Design review of a minibinder against an HNH endonuclease

The target was an HNH endonuclease from Actinomycetes, possibly a single domain of it: MIPLDPPAMKVKDTLTAACGRMQNSVLRLRLLAREKDLSAAEKTYTDAAEHNALYALAVTARDAEEQIPDRDGEHLRNLYSAGLVGRKHGREKYDELKARAPFGRCLLCGNSEIGSLDHHLPKDTLPLFTICPVNLVPACSKCNQAKGDRIGATASQRTLHPYYDRPGQAGRYLFADITSWPVQFRIQALPVWDAELRARVGHHFVTFNLAQRYAEFCISVLTANQWLHQKIRRESGLSALTAHLQEDAEQHASTHGLNTWDTALRYGLADSNWYLHHGVNQNP

The starting binder had 63 residues: MTKEELERKLKKVENYKKGQELEIHINDGKVSFSIPSSDSKQPNFLALRLAKYIIKEALKKKE

The predicted pose of the binder on its target:
């Protein structure tokens, strides 16, 4: 997961942009008249997120929708696809949110090309959040599909929110174990994590199939560097290769963060006696 | 915060009247939030339901 500050964009901005140039003037005015309701929901969302209460909000909002459906619920869902994604001025806001992602990488897996915005709380059951910027996370197609429209049975079954969760604030929690091919990725819980955060980090890793996907992502990087690592080892020895790998890991961490899959890979290579002696000469 | 304080806060939420501003701090649950005033039923209703849920979860942890 790539952490990113919440967008400054507000739901009033997305509403105005998504309704712009809507030909059905009755519907356009009806949806624009919901600005106060959407802004109040956005404030409730932000308060819940900042107080670790987004699961409680999700359950509460779903239960409220089931009892008394929002009269504009289907229009709000359609406003996302037709208005925010489909219309010129709405698309500008949509693209602005996507462009915030560092290196154009999915915030959920930390690698794949962004295809769309993921609704952290699902749009099909929670229409008040469908165009809410803090609910819209830059994500690849695989992560968006894997997450689906689930709320989960417990608070521990909510995936990480890139705008509000900071599991790596106290250090490294993503590790690459390199004792054979393929690379084995794992989560090492930090002592500062409470039980819910520990469970949610594990749930996120499983939901997006990151153990397998990270092992697959490694192949291109390993192949691209294999000749150089063999050359350093042959010409300058194991200590020189270890020093190169350590420096490469530190440099990558300084630009991409401590807990990206490819930072974890680089530290794993530097720490792997098996790689230094055997794996460097074996196809990944 | 005591069980009695949480029960008082729950009743305050349950007795909320439309158009009132309501600010609730739940310190024992380490949760603090405010419920914004609104002309609309649905956003205020959502915030009130969220407050009620959080207070009830905090009460469960007391016994």
């Amino acid at each position: 997961m790539i952490p990113l500050d919440p967008p400054a964009m507000k739901v009033k901005d997305t509403l105005t942009a998504a309704c712009g140039r809507m030909q059905n003037s009755v519907l356009r005015l009806r949806l624009l008249a919901r600005e106060k309701d959407l802004s109040a929901a956005e404030k409730t969302y932000t308060d819940a997120a900042e107080h670790n209460a987004l699961y409680a909000l999700a359950v509460t909002a779903r239960d409220a929708e089931e009892q008394i459906p929002d009269r504009d619920g289907e229009h709000l869902r359609n406003l996302y696809s037709a208005g925010l994604v489909g219309r010129k001025h709405g698309r500008e806001k949509y693209d602005e949110l996507k462009a915030r992602a560092p290196f154009g990488r999915c915030l959920l897996c930390g690698n794949s090309e962004i295809g769309s915005l993921d609704h952290h709380l699902p749009k099909d059951t929670l229409p008040l959040f469908t165009i809410c910027p803090v609910n819209l996370v830059p994500a690849c197609s695989k992560c968006n599909q894997a997450k689906g429209d689930r709320i989960g049975a417990t608070a521990s079954q909510r995936t990480l929110h890139p705008y509000y969760d900071r599991p790596g604030q106290a250090g490294r929690y993503l590790f690459a174990d390199i004792t054979s091919w393929p690379v084995q990725f794992r989560i090492q819980a930090l002592p500062v994590w409470d039980a819910e955060l520990r469970a949610r980090v594990g749930h996120h890793f499983v939901t997006f199939n990151l153990a397998q996907r990270y092992a697959e992502f490694c192949i291109s990087v390993l192949t691209a560097n294999q000749w150089l690592h063999q050359k350093i080892r042959r010409e300058s020895g194991l200590s020189a290769l270890t020093a190169h790998l350590q420096e490469d890991a530190e440099q990558h961490a300084s630009t991409h963060g401590l807990n990206t899959w490819d930072t974890a890979l680089r530290y794993g290579l530097a720490d792997s006696n098996w790689y230094l002696h055997h794996g460097v000469n074996q196809n990944p | 915060m005591t069980k009695e304080e949480l029960e008082r806060k729950l009743k305050k939420v349950e007795n909320y009247k439309k158009g009132q501003e309501l600010e609730i701090h739940i310190n024992d649950g380490k949760v603090s939030f405010s419920i914004p005033s609104s002309d609309s039923k649905q956003p205020n209703f959502l915030a009130l339901r969220l407050a009620k849920y959080i207070i009830k979860e905090a009460l469960k942890k007391k016994e």

All structures and effects on binding described here were predicted by computation, and none was measured.

Round 1 made the replacement F33L in the binder's second strand, where phenylalanine rested against target D47. Predicted affinity increased, and L33 was kept. Leucine still touched D47, while the binder's second helix gained contacts with target E66, I68 and L128. The smaller hydrophobic side chain may have let that helix settle better.

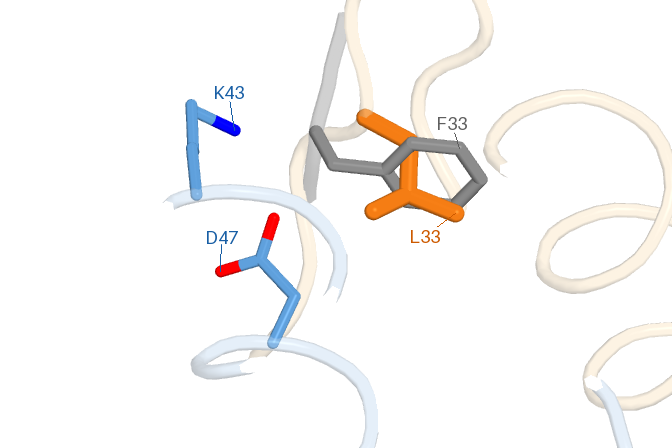
F33L near target K43 and D47, with the old side chain gray, the new one orange and target residues blue. Only one of the repeated predictions is pictured each time, with dashes for its possible hydrogen bonds; some don't hold up in repeat predictions, and the text doesn't count them.

Round 2 tried Q42Y in the second helix, where glutamine hydrogen-bonded to the backbone of target I68 and touched target L128. The result was a poorer predicted binder than the best design so far and was dropped. Tyrosine kept the L128 contact but lost the hydrogen bond, and the binder shifted. Its ring probably could not reproduce the reach and bonding of the flexible amide.

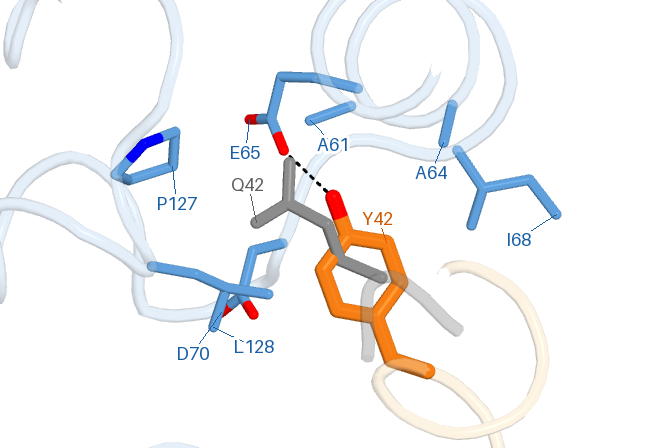
Q42Y with target residues including I68, D70 and L128.

Round 3 combined D39G+K41L+P43S around the start of that helix. Only P43 had steady contacts, with target D37 and L128. The modelled interface improved, and all three were carried forward. L41 met target I68, S43 stayed against D37, and binder Q42 bonded to the backbone of target P69. The new hydrophobic pairing may have helped, but no replacement was tested separately.

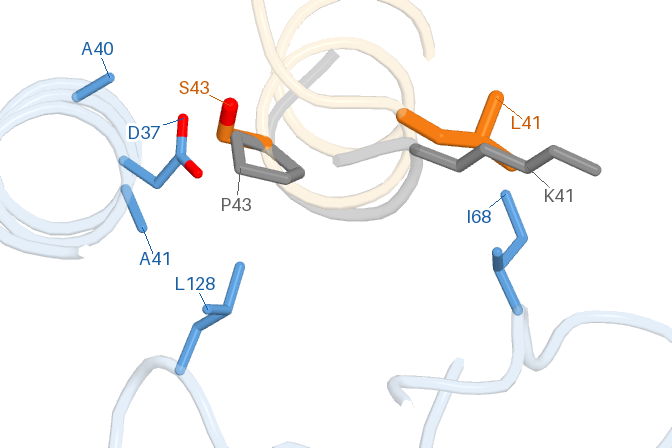
P43S and K41L with target D37, A40, A41, I68 and L128.

Round 4 tested L33E, at a leucine that now only grazed target D47. Predicted affinity decreased, so leucine stayed. Glutamate found no lasting partner, and contacts from elsewhere in the binder to target H51, A53 and I68 were lost. A negative charge near D47 was probably unfavorable.

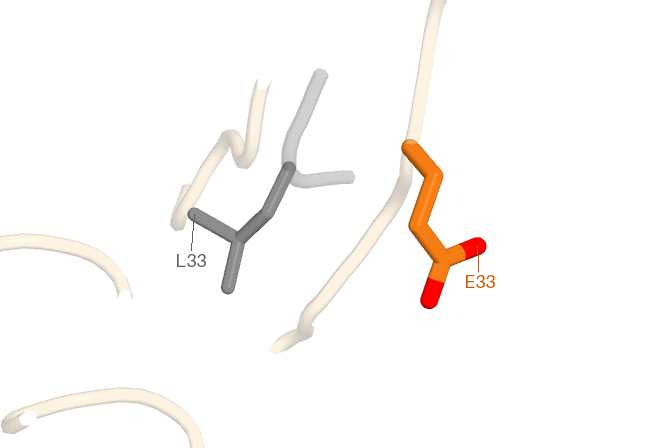
L33E, with no target residue close enough to draw.

Round 5 introduced V31R+P36K+L48V. Binder V31 lay in a loop against target H51, while P36 in the second strand and L48 in the second helix had no steady partners. This was a better predicted binder and became the best design so far. R31 still touched H51 and the other two remained unengaged, so the contacts did not explain the gain.

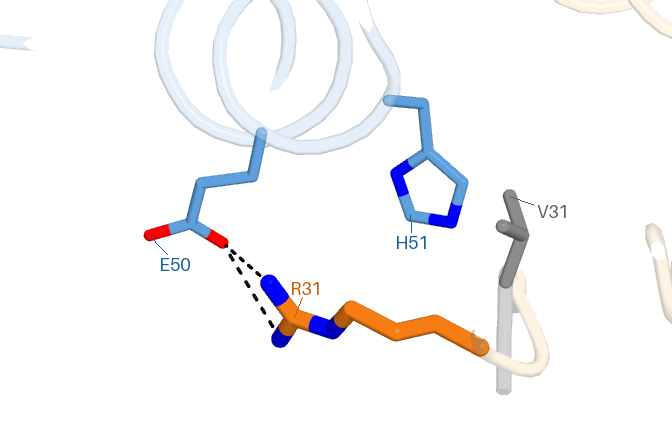
V31R beside target E50 and H51.

Round 6 made L33A+L46M+I54F. L33 touched target D47 and H51; on the second helix, L46 touched target L57 and F129, and I54 touched target H51 and A53. The modelled interface deteriorated sharply, and the set was discarded. A33 lost D47, M46 exchanged L57 for target L128, and F54 kept the same partners. Binder residues 42 and 43 also lost backbone hydrogen bonds to target D37. Looser packing was a plausible cause, though no single replacement could be blamed.

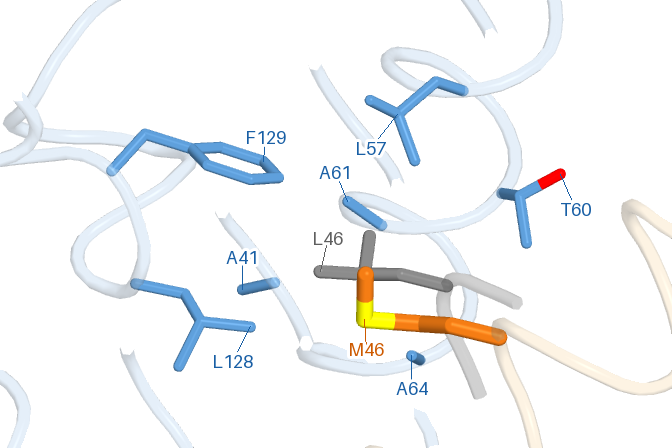
L46M with target residues including L57, L128 and F129.

Round 7 tried L33F+Q42K+S43P. L33 lay against target D47 and H51, Q42 bonded to the target backbone at I68 and P69, and both Q42 and S43 bonded to target D37. Predicted affinity decreased greatly, and none was kept. The binder moved, placing F33 against target A48, H51 and A53 and leaving K42 and P43 without steady contacts. Lost hydrogen bonding probably contributed, since proline cannot donate such bonds and lysine lacks glutamine's side-chain amide.

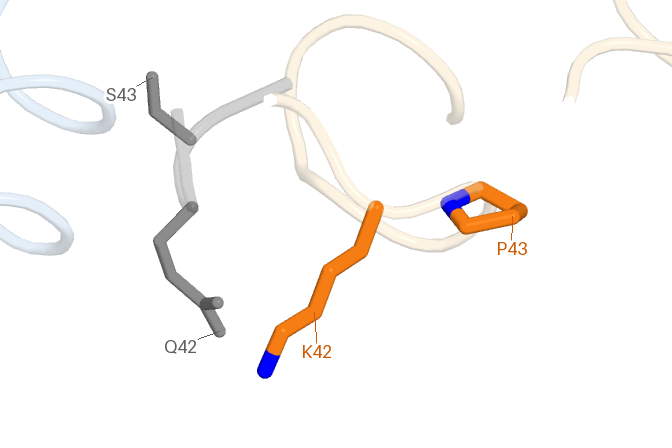
Q42K and S43P, with no target residue near enough to show.

Round 8 made L59I late in the second helix, where leucine had no steady target contact. The modelled interface improved, giving a new best design so far. I59 made no lasting contact either, but binder E21 gained a salt bridge to target K36, and binder S38 touched that lysine and bonded to target D37. Binder residues 41 to 43 gave up contacts with D37. The effect was presumably indirect.

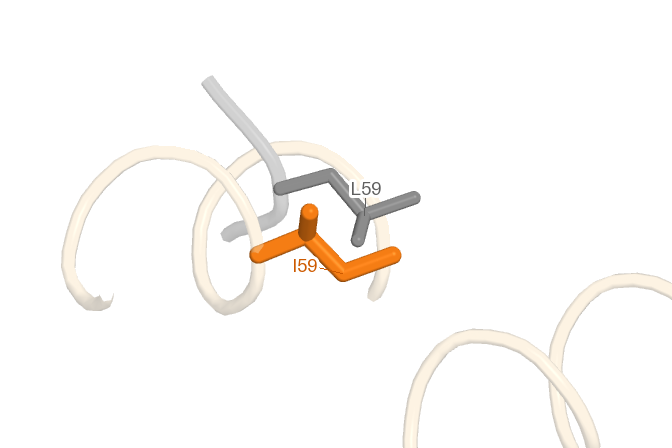
L59I, with no target residue close enough to draw.

Round 9 combined K9L+Q42Y+K56E. The lysines, one on each binder helix, had no steady partners, while Q42 bonded to the backbone of target P69 and touched target D70 and L128. A far poorer predicted binder resulted and was set aside. Y42 only brushed target I68, the binder shifted, and the links from E21 and S38 to target K36 and D37 disappeared. Losing the glutamine was the likeliest cause, although this round did not isolate it.

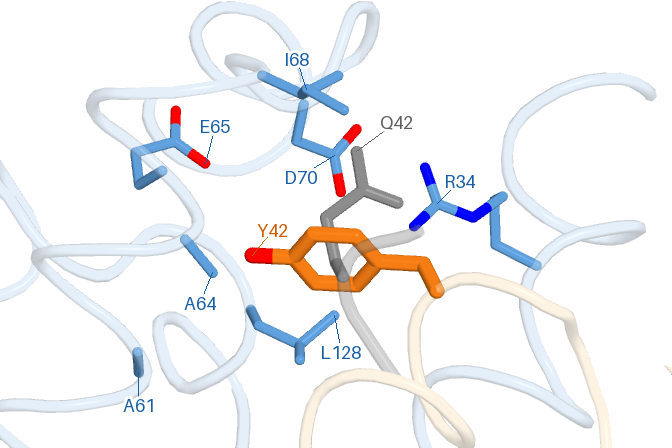
Q42Y with target residues including R34, I68, D70 and L128.

Round 10 applied Q42Y alone, replacing the same glutamine beside target P69, D70 and L128. Predicted affinity decreased steeply, so Q42 stayed. In the shifted complex, tyrosine made only glancing contacts with target R34, D37 and P69 to R71. The E21 salt bridge was lost, as was the backbone bond from binder S34 to target K43. This replacement alone was thus enough for a large loss, suggesting that Q42 helped position the whole binder.

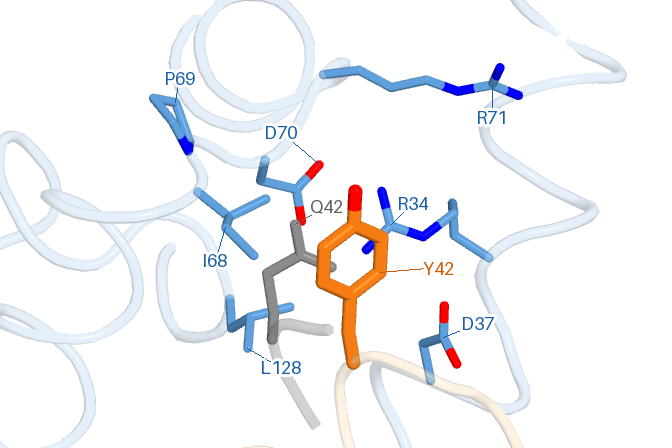
Q42Y with target residues including R34, D37, P69, D70 and R71.

Round 11 tested Y16W+E23S+Q42Y. Binder Y16, in a loop, and E23, in the first strand, had no lasting contacts, and Q42 had the same partners as before. The modelled interface deteriorated markedly, and the set was rejected. Y42 lay against target D37 and L128 without the P69 bond, and the binder moved again. W16 and S23 stayed unengaged and apparently could not compensate.

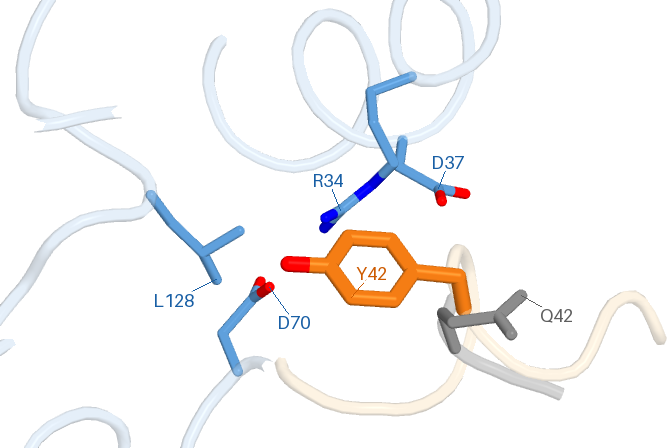
Q42Y with target R34, D37, D70 and L128.

Round 12 made K12A in the first helix, at a lysine with no steady target partner. Predicted affinity was essentially unchanged, and the replacement was not adopted. Alanine made no contact either, although binder Q42 gained one with target I68. Position 12 probably mattered little to the interface.

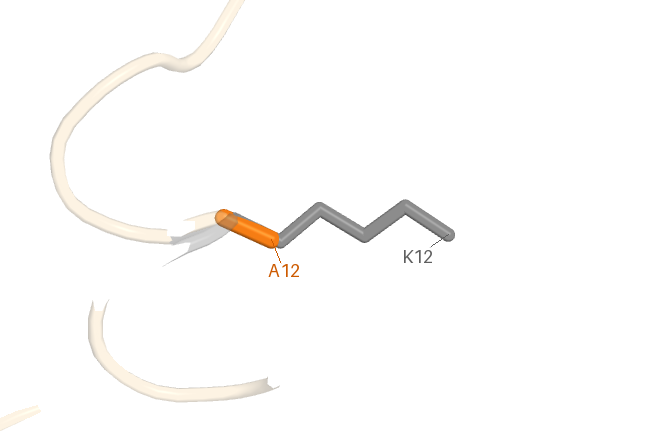
K12A, with no target residue near enough to show.

Round 13 tried L33F+F45L+R49K. L33 touched target D47 and H51. On the second helix, F45 covered target V59, Q67 and I68, while R49 touched V59 and bonded to the backbone of target A56. This was a much poorer predicted binder and was dropped. F33 added target A48, but L45 moved to target E66, and K49 formed a salt bridge with that glutamate. The new pairing apparently could not offset the lost helix contacts and those of binder E21 and S38.

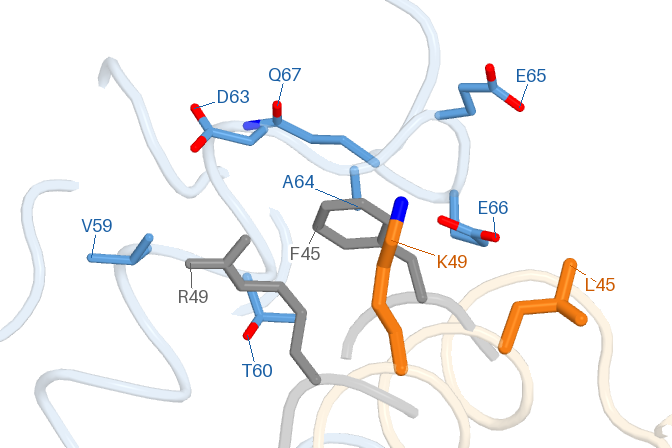
R49K and F45L with target residues including V59, T60, A64, E66 and Q67.

Round 14 introduced E21I+S38D+F45Y. Loop residues E21 and S38 held target K36 and D37, and F45 rested on target V59, Q67 and I68. Predicted affinity decreased by a wide margin, and the set was discarded. None of the new side chains held a contact, and the displaced binder lost its bonds to target K43 and P69. Removing the salt bridge, placing an acid near D37 and adding a hydroxyl at a largely hydrophobic patch could each have contributed.

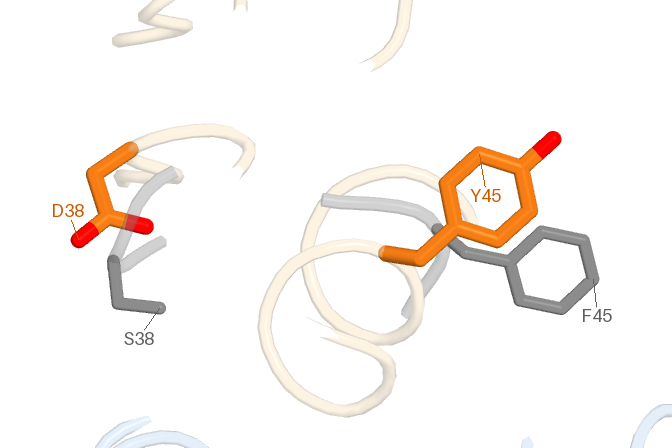
F45Y and S38D, with no target residue close enough to draw.

The best design overall came from round 8 and carried V31R+F33L+P36K+D39G+K41L+P43S+L48V+L59I. It was a far better predicted binder than the start, with a confidently modelled interface: MTKEELERKLKKVENYKKGQELEIHINDGKRSLSIKSSGSLQSNFLAVRLAKYIIKEAIKKKE

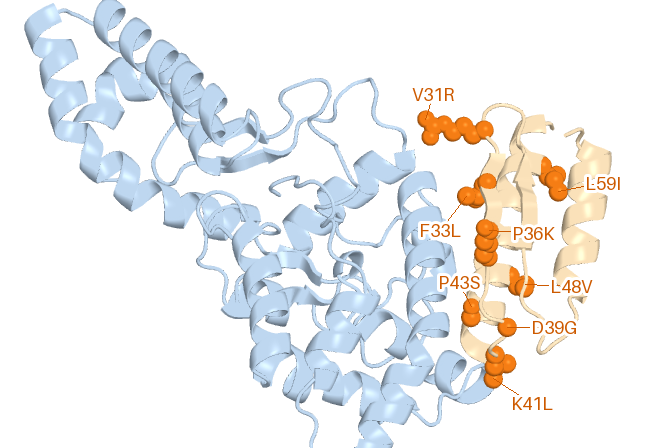
The final complex, with the target pale blue, the binder pale orange and side chains that differ from the start as orange spheres.

For this target, the predictions favored a hydrophobic face on the binder's second helix: L41 and F45 at target I68, L46 at target L57 and F129, L50 at target T44, D47 and A48, and Y53 and I54 at target A53. They also favored polar anchors, with binder Q42 bonded to the target P69 backbone, E21 paired with target K36, S38 and S40 bonded to target D37, and R49 bonded to the target A56 backbone. The second strand added L33 at target D47 and H51, and a backbone bond from S34 to target K43.

The clearest interface preferences were glutamine over tyrosine at binder position 42 and leucine over phenylalanine or glutamate at 33. Away from the interface, isoleucine was favored over leucine at 59. The predictions also argued against disturbing binder E21, S38, S43, F45, L46, R49 and I54, though that evidence came only from combined replacements.